Variants of a minibinder against the 6-methylsalicylic acid synthase carrier domain

The target is the carrier domain of 6-methylsalicylic acid synthase from Aspergillus niger.

Target sequence: QHLRDVINGCVSKTLSVKEDEIDDAVALAEMGMDSVMTVNFRMTLQQTLKVPVGPTLIWKCPTVQHLVKHFTKEL

Starting binder sequence: SYLPGDTPGERRARIRDAMRNMWNFLLELRDEYEDGEITRREYIFILRAQIAGIIRHYGDTNPDVRRVLRLARRQIRAAQ

The predicted pose of the binder on its target:
């Protein structure tokens, strides 16, 4: 719950969309996140979650659902 | 310093910061490739996506941008 909200906040900041417009099952690329935005999103995640985020995580975890699952395991 | 809207100097500084982040990303990506965590095909695909995205967002005339593009292109060549 809290982690999903935090990740959606990062997505909202990166894509400039409202958090209630984020579908956590839709690929971030399909919501408009391109390769440059992915780098920025990774940095935002690192700063917000206070953990290292690998350079290819977003390519491996393309939806908020994947990211929540990933960070639930890591945190 | 902060100003309403971007002066040319503020834009250049913002681009330089963005390119520093992009540079660090390219080095970390190479480390993953060399460590075997991504395939050669995945590595080249991501590098090409980054080159296209950087040019789309920033153009290709700024010196800091050109330096990052040269690194990415060198990484592609080294992997081919």
């Amino acid at each position: 719950q809290h982690l999903r909200d935090v990740i959606n906040g990062c997505v909202s900041k990166t894509l400039s969309v409202k958090e209630d417009e984020i579908d956590d099952a839709v690929a971030l690329a399909e919501m408009g996140m391109d390769s440059v935005m992915t780098v920025n999103f990774r940095m935002t995640l690192q700063q917000t979650l206070k953990v290292p985020v690998g350079p290819t995580l977003i390519w491996k975890c393309p939806t908020v659902q994947h990211l929540v699952k990933h960070f639930t395991k890591e945190l | 310093s902060y100003l309403p809207g971007d002066t040319p100097g503020e834009r250049r500084a913002r681009i330089r910061d963005a390119m520093r982040n992009m540079w660090n990303f390219l080095l970390e990506l190479r480390d993953e490739y060399e460590d075997g965590e991504i395939t050669r095909r995945e590595y080249i695909f991501i590098l090409r996506a980054q080159i296209a995205g950087i040019i789309r967002h920033y153009g290709d005339t700024n010196p800091d941008v050109r330096r990052v593009l040269r690194l990415a292109r060198r990484q592609i060549r080294a992997a081919q």

Every structure and outcome here is a computational prediction, and nothing has been measured in the lab.

1. The first trial makes F25I+L29P in the binder's first helix, where F25 rests on target V39 and P55, and L29 grazes target P55 and T56. Predicted affinity decreases sharply, and the starting design remains the current lead. The variant has no reliable placement on the target. Proline probably disrupts the helix, and isoleucine may cover less surface than the ring, but the two effects cannot be separated.

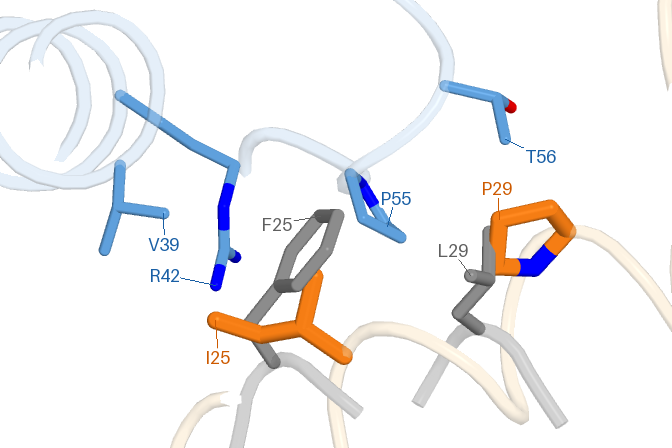
F25I+L29P near target V39, R42, P55 and T56, with old side chains in gray, new ones in orange and target residues in blue. Only one of the repeated predictions is pictured each time, with dashes for its possible hydrogen bonds; the text follows the consensus of the predictions, so the two can differ.

2. G53S+Y58F changes the second helix, where G53 lightly touches target S35 and V36, and Y58 just reaches V36. The pair comes out ahead in the prediction and becomes the current lead. Binder S53 hydrogen-bonds to target D34 and the V36 backbone and sits against S35 and V36, while binder F58 also meets V36. Binder A49 loses its backbone hydrogen bond to target S35. Filling the space left by glycine plausibly helps, though neither mutation is tested alone.

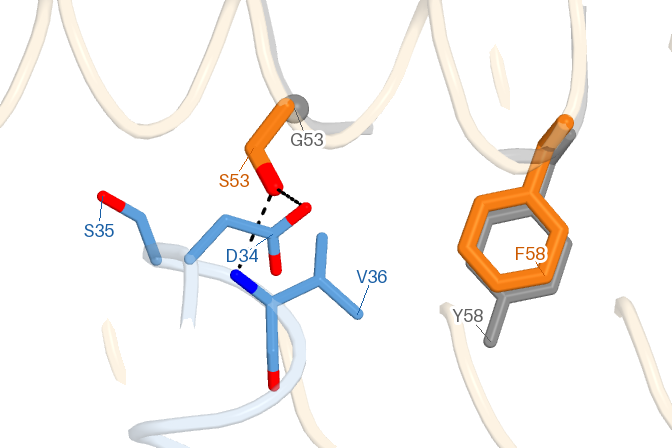
G53S+Y58F beside target D34, S35 and V36.

3. In E32L+F58Y, the first mutation replaces a first-helix glutamate that lies against target P55 and T56 and hydrogen-bonds to T56. The second restores the hydroxyl on the ring touching target V36. Predicted affinity decreases, and neither is kept. Binder L32 holds only the P55 contact, and Y58 only skims target V36. Leucine's inability to bond with the threonine is a likely cost.

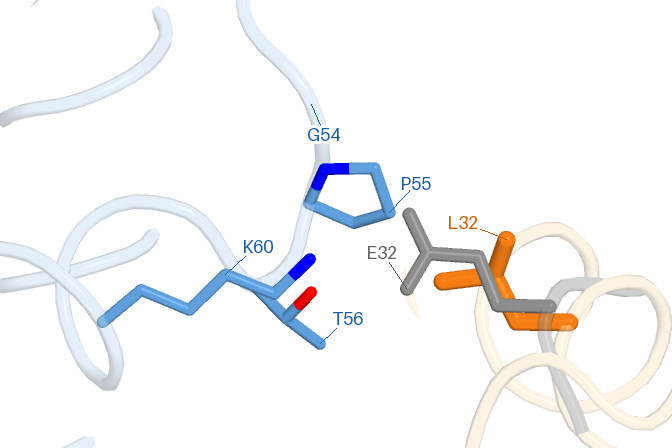
E32L with target G54, P55, T56 and K60.

4. F25Y+Q50T+S53A spans both helices. Binder F25 covers target V39, P55 and W59, binder Q50 leans on target S35, and binder S53 bonds to target D34 and the V36 backbone. Predicted affinity increases, and all three mutations pass into the current lead. Binder T50 hydrogen-bonds to target S35, A53 trades the serine's bonds for contact with target D34, and Y25 lets go of target W59. Binder E32 and I54 also lose packing against target T56 and V36, respectively. The threonine's bond and alanine's preference for helices may outweigh these losses.

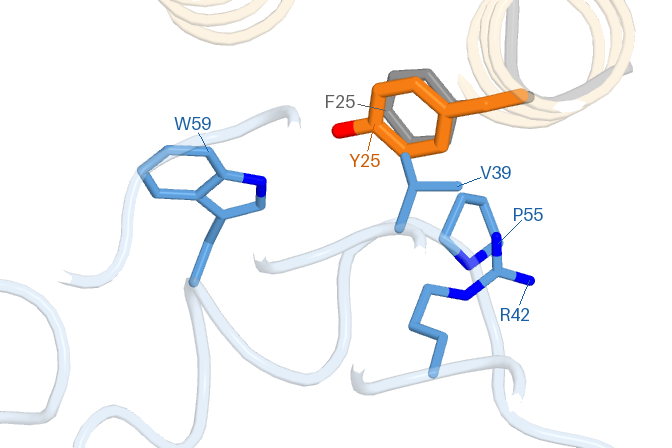
F25Y among target V39, R42, P55 and W59.

5. E28P+E37N+R56I removes three binder charges. E28 in the first helix forms a salt bridge with target R42 and touches P55, E37 in the loop brushes target K60, and R56 in the second helix pairs with target D34. The variant falls far behind in the prediction and is dropped. No dependable complex emerges. Removing both salt bridges and putting proline in a helix could each contribute.

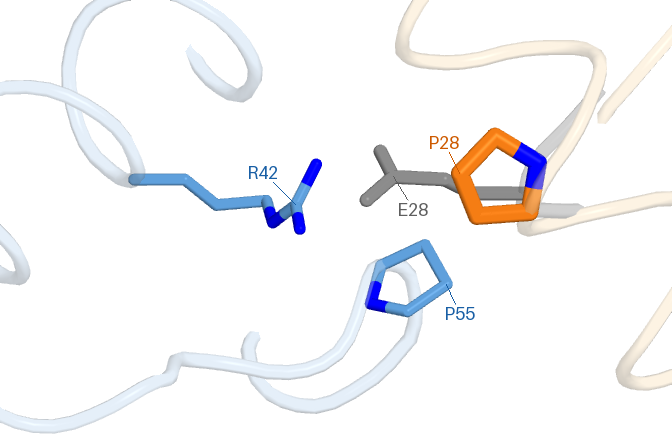
E28P near target R42 and P55, with the variant laid onto the earlier design's pose.

6. Next is E32K+I38V+T50V. Binder E32 and T50 hydrogen-bond to target T56 and S35, respectively, and I38 in the binder's loop rests on T56. This combination comes out behind the current lead in the prediction. Both hydrogen bonds disappear, although V38 keeps its contact. Binder Y25, L29 and I46 gain contacts around target P55 and T56, while binder M22 and F58 leave target V36. The target's two hydroxyls probably prefer their former partners to lysine and valine.

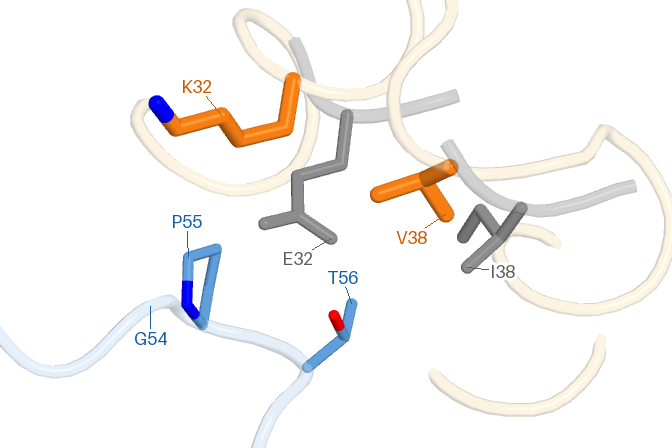
E32K+I38V alongside target G54, P55 and T56.

7. Y25I+T50D replaces the binder ring lying on target V39 and P55 and the threonine bonded to target S35. Predicted affinity decreases steeply, so the current lead stands. Binder D50 still bonds to S35 and binder E32 regains packing against target T56, but I25 scarcely reaches target V39, R42 and P55. A short, branched side chain seems a poor substitute for the ring, though the new charge at position 50 may also cost something.

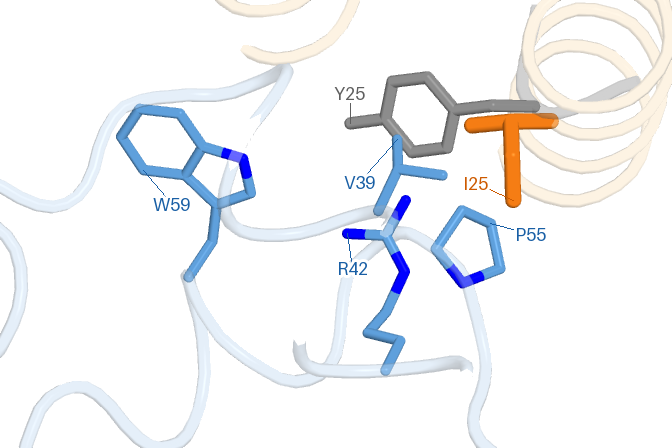
Y25I facing target V39, R42, P55 and W59.

8. E32D+F58H shortens the binder glutamate that meets target P55 and T56 and puts a polar ring in place of the one on target V36. In the prediction it comes out behind, and it is set aside. Binder D32 keeps the glutamate's contacts and Y25 gains a hydrogen bond to the target's P55 backbone, but binder H58 has no stable contact. Lost hydrophobic cover on V36 is a possible cause, though the shorter acid may share the cost.

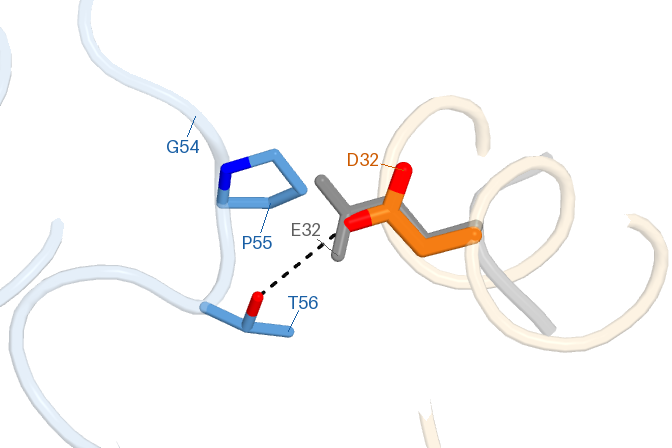
E32D next to target G54, P55 and T56.

9. H57A alone trims a second-helix histidine that hydrogen-bonds to target D34 and lies against V36. Predicted affinity decreases, and the histidine stays. Binder A57 makes no lasting contact, and a new bond from Y25 to the target's P55 backbone does not make up for it. Histidine probably suits this spot because one side chain serves both an acid and a nearby hydrophobic residue.

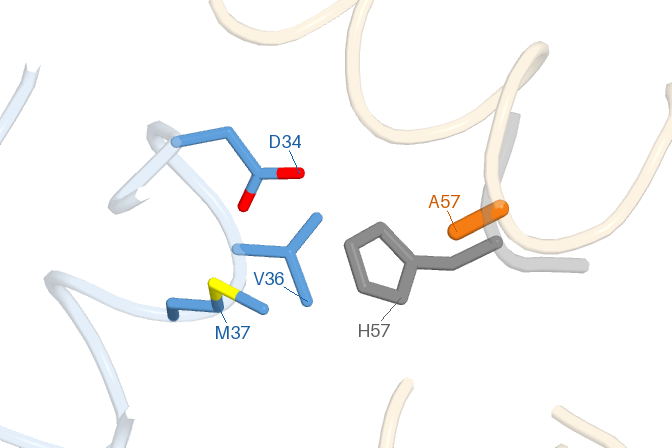
H57A with target D34, V36 and M37.

10. I46L+T50H+A53F runs along the binder's second helix, where I46 touches target W59, T50 bonds to target S35, and A53 sits against target D34. The result is far behind in the prediction and is not carried forward. Without a trustworthy bound structure, the contacts offer no explanation. Two rings in place of small side chains may crowd the helix off the target.

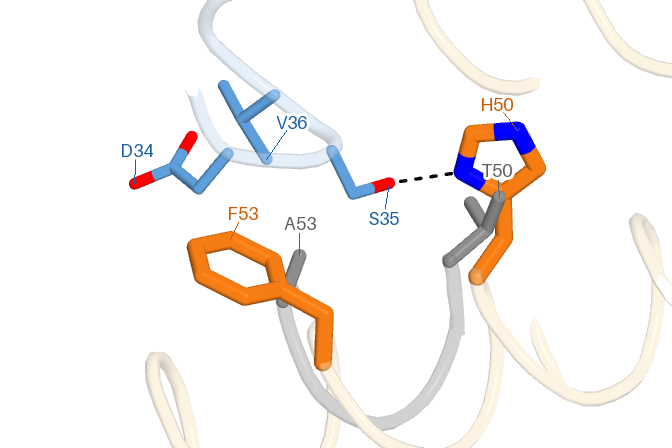
T50H+A53F beside target D34, S35 and V36.

11. Y25F removes just the hydroxyl from the binder ring on target V39 and P55. Predicted affinity increases, making this the current lead. Binder F25 reaches target W59 again, E32 packs against target T56, and A53 adds target V36, while T50 keeps its hydrogen bond to target S35 but loses its packing there. The plain ring appears to fit this hydrophobic patch better. The reversal also implies that the gain in trial 4 comes from Q50T, S53A or both.

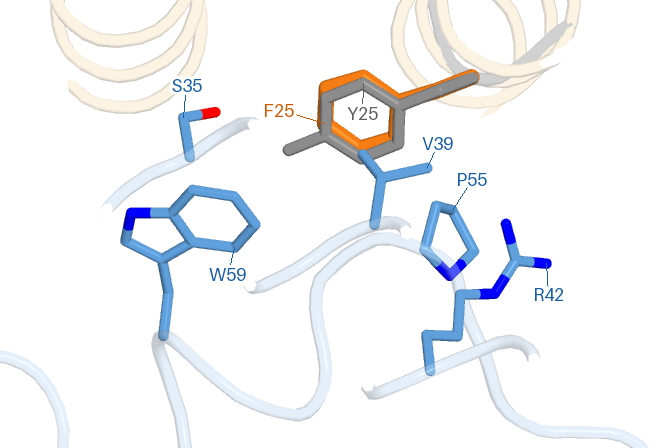
Y25F among target S35, V39, R42, P55 and W59.

12. N21P+F58Y alters a first-helix asparagine touching target M43 and the binder ring on target V36. Predicted affinity is essentially unchanged, and the current lead is retained. Binder P21 still meets M43, while Y58 only grazes target V36. Unless their effects cancel, both mutations are tolerated, which suggests that G53S matters more than Y58F in trial 2. The contacts do not explain why the helix accepts proline here.

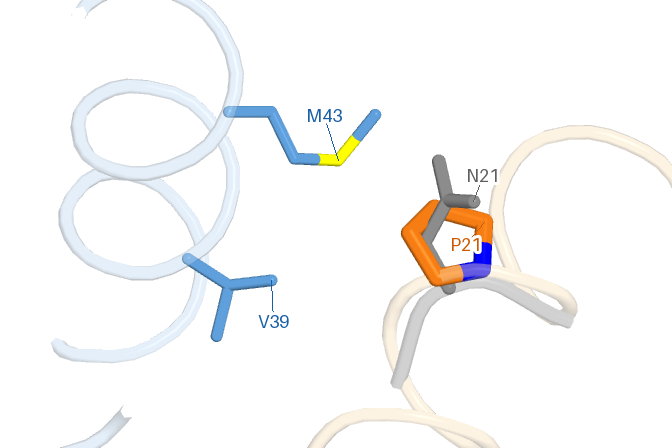
N21P near target V39 and M43.

13. N21W+L29F+A53L enlarges three binder residues: N21 on target M43, L29 at the edge of target P55 and T56, and A53 against target D34, S35 and V36. A large decrease in predicted affinity rules the set out. The variant cannot be placed with confidence. Leucine may be too large for the snug site at position 53, but either new ring could also interfere.

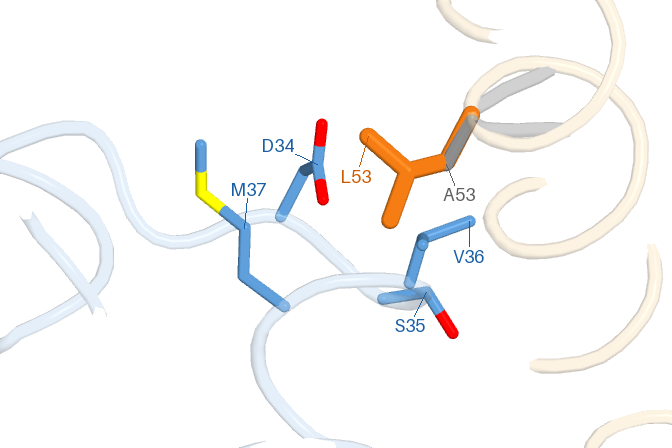
A53L with target D34, S35, V36 and M37, the variant superimposed on the earlier design's pose.

14. H57V puts a branched hydrophobic residue where the binder's histidine bonds to target D34 and touches V36. It comes out behind in the prediction and is discarded. V57 makes only glancing contact with those two target residues, while binder T50 loses its bond to target S35 and binder A53 leaves V36. As with alanine, a short nonpolar side chain apparently cannot replace histidine's reach and hydrogen bond.

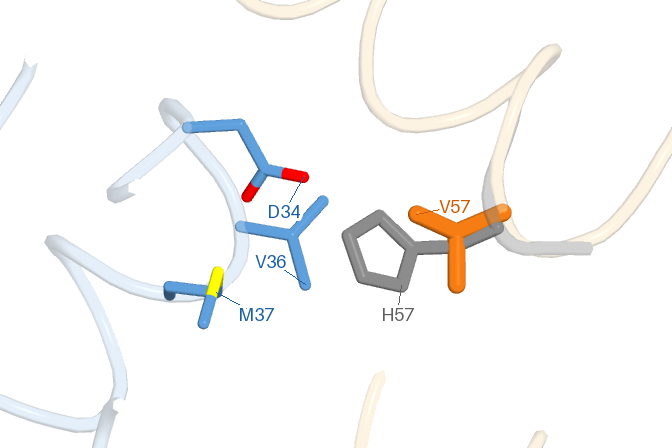
H57V opposite target D34, V36 and M37.

15. H57Y+F58Y places tyrosines at adjacent binder positions that both touch target V36, with H57 also bonded to target D34. Predicted affinity decreases greatly, and the current lead holds. Binder Y57 still bonds to D34 and lies against target D34, V36 and M37, while Y58 loosens from V36 and binder A53 loses target S35. These contacts hardly explain so large a drop. Since F58Y seems tolerated in trial 12, the larger ring at 57, or the two tyrosines together, is the likelier cause.

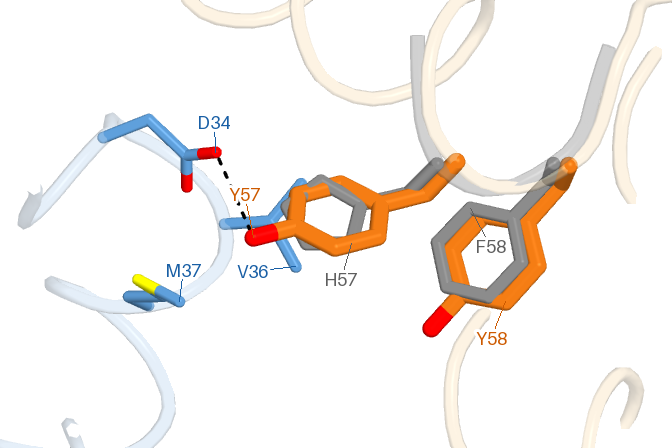
H57Y+F58Y beside target D34, V36 and M37.

16. M22S+A53L shrinks a first-helix methionine spanning target V36 and V39 and enlarges the binder alanine on target D34, S35 and V36. The pair ends up far behind in the prediction and is dropped. No convincing bound arrangement is found. Every variant with a bulky residue at 53 behaves this way, which suggests crowding, although losing the methionine's hydrophobic contacts could matter as much.

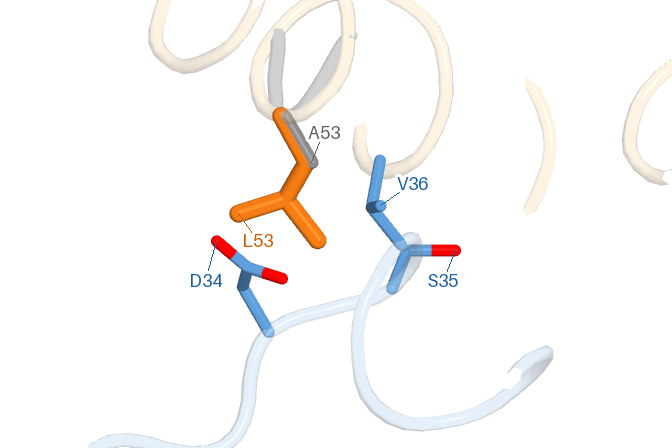
A53L near target D34, S35 and V36, with the variant overlaid on the earlier design's pose.

17. E37L swaps the binder's loop glutamate, which only brushes target K60, for a hydrophobic residue. It draws roughly level with the current lead in the prediction and is not adopted. L37 is equally marginal against target K60, and binder F45 picks up a contact with target W59 as binder F25 loses one. The position seems too peripheral for its charge to matter much.

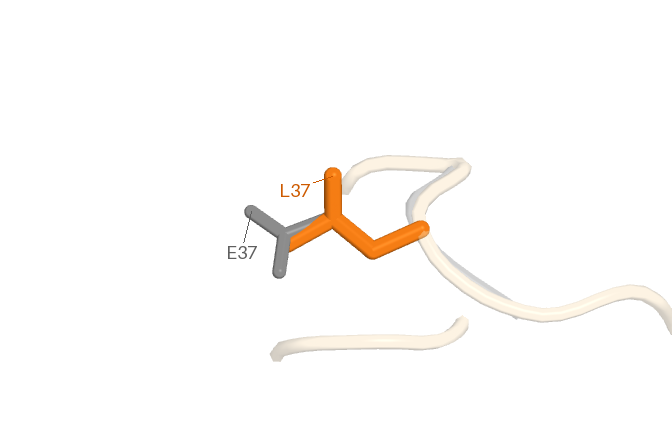
E37L, with no target residue close enough to be drawn.

The best design overall is the one from trial 11. It differs from the start by Q50T+G53A+Y58F, comes out far ahead of it in the prediction, and has a confidently modelled interface.

Final binder sequence: SYLPGDTPGERRARIRDAMRNMWNFLLELRDEYEDGEITRREYIFILRATIAAIIRHFGDTNPDVRRVLRLARRQIRAAQ

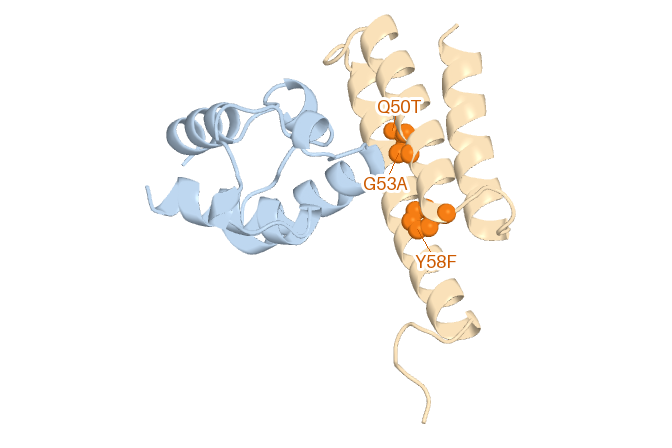
The whole final complex, with the target in pale blue, the binder in pale orange and side chains that differ from the start as orange spheres.

The predictions favor a binder that covers the target's hydrophobic patch and pairs with the polar groups around it. Binder position 25 does best with phenylalanine, lying across target V39, P55 and W59. It is supported by binder M22 on target V36 and V39 and binder I46 on target W59. Facing target D34, S35 and V36, the preferred binder residues are a hydrogen-bonding threonine at 50, a small alanine at 53 and histidine at 57, with phenylalanine at 58, where tyrosine also seems acceptable. The best design also keeps binder E32 and I38 on target T56, and salt bridges from binder E28 and R56 to target R42 and D34, respectively.

The predictions argue against bulk at binder position 53, isoleucine at 25, short nonpolar residues at 57, proline at 28 or 29, and removal of the hydrogen bonds to target S35 and T56. Binder positions 21 and 37 look more forgiving. The preferences at 25 and 57 and the tolerance at 37 have support from single mutations, while the rest are inferred from combinations and are less certain.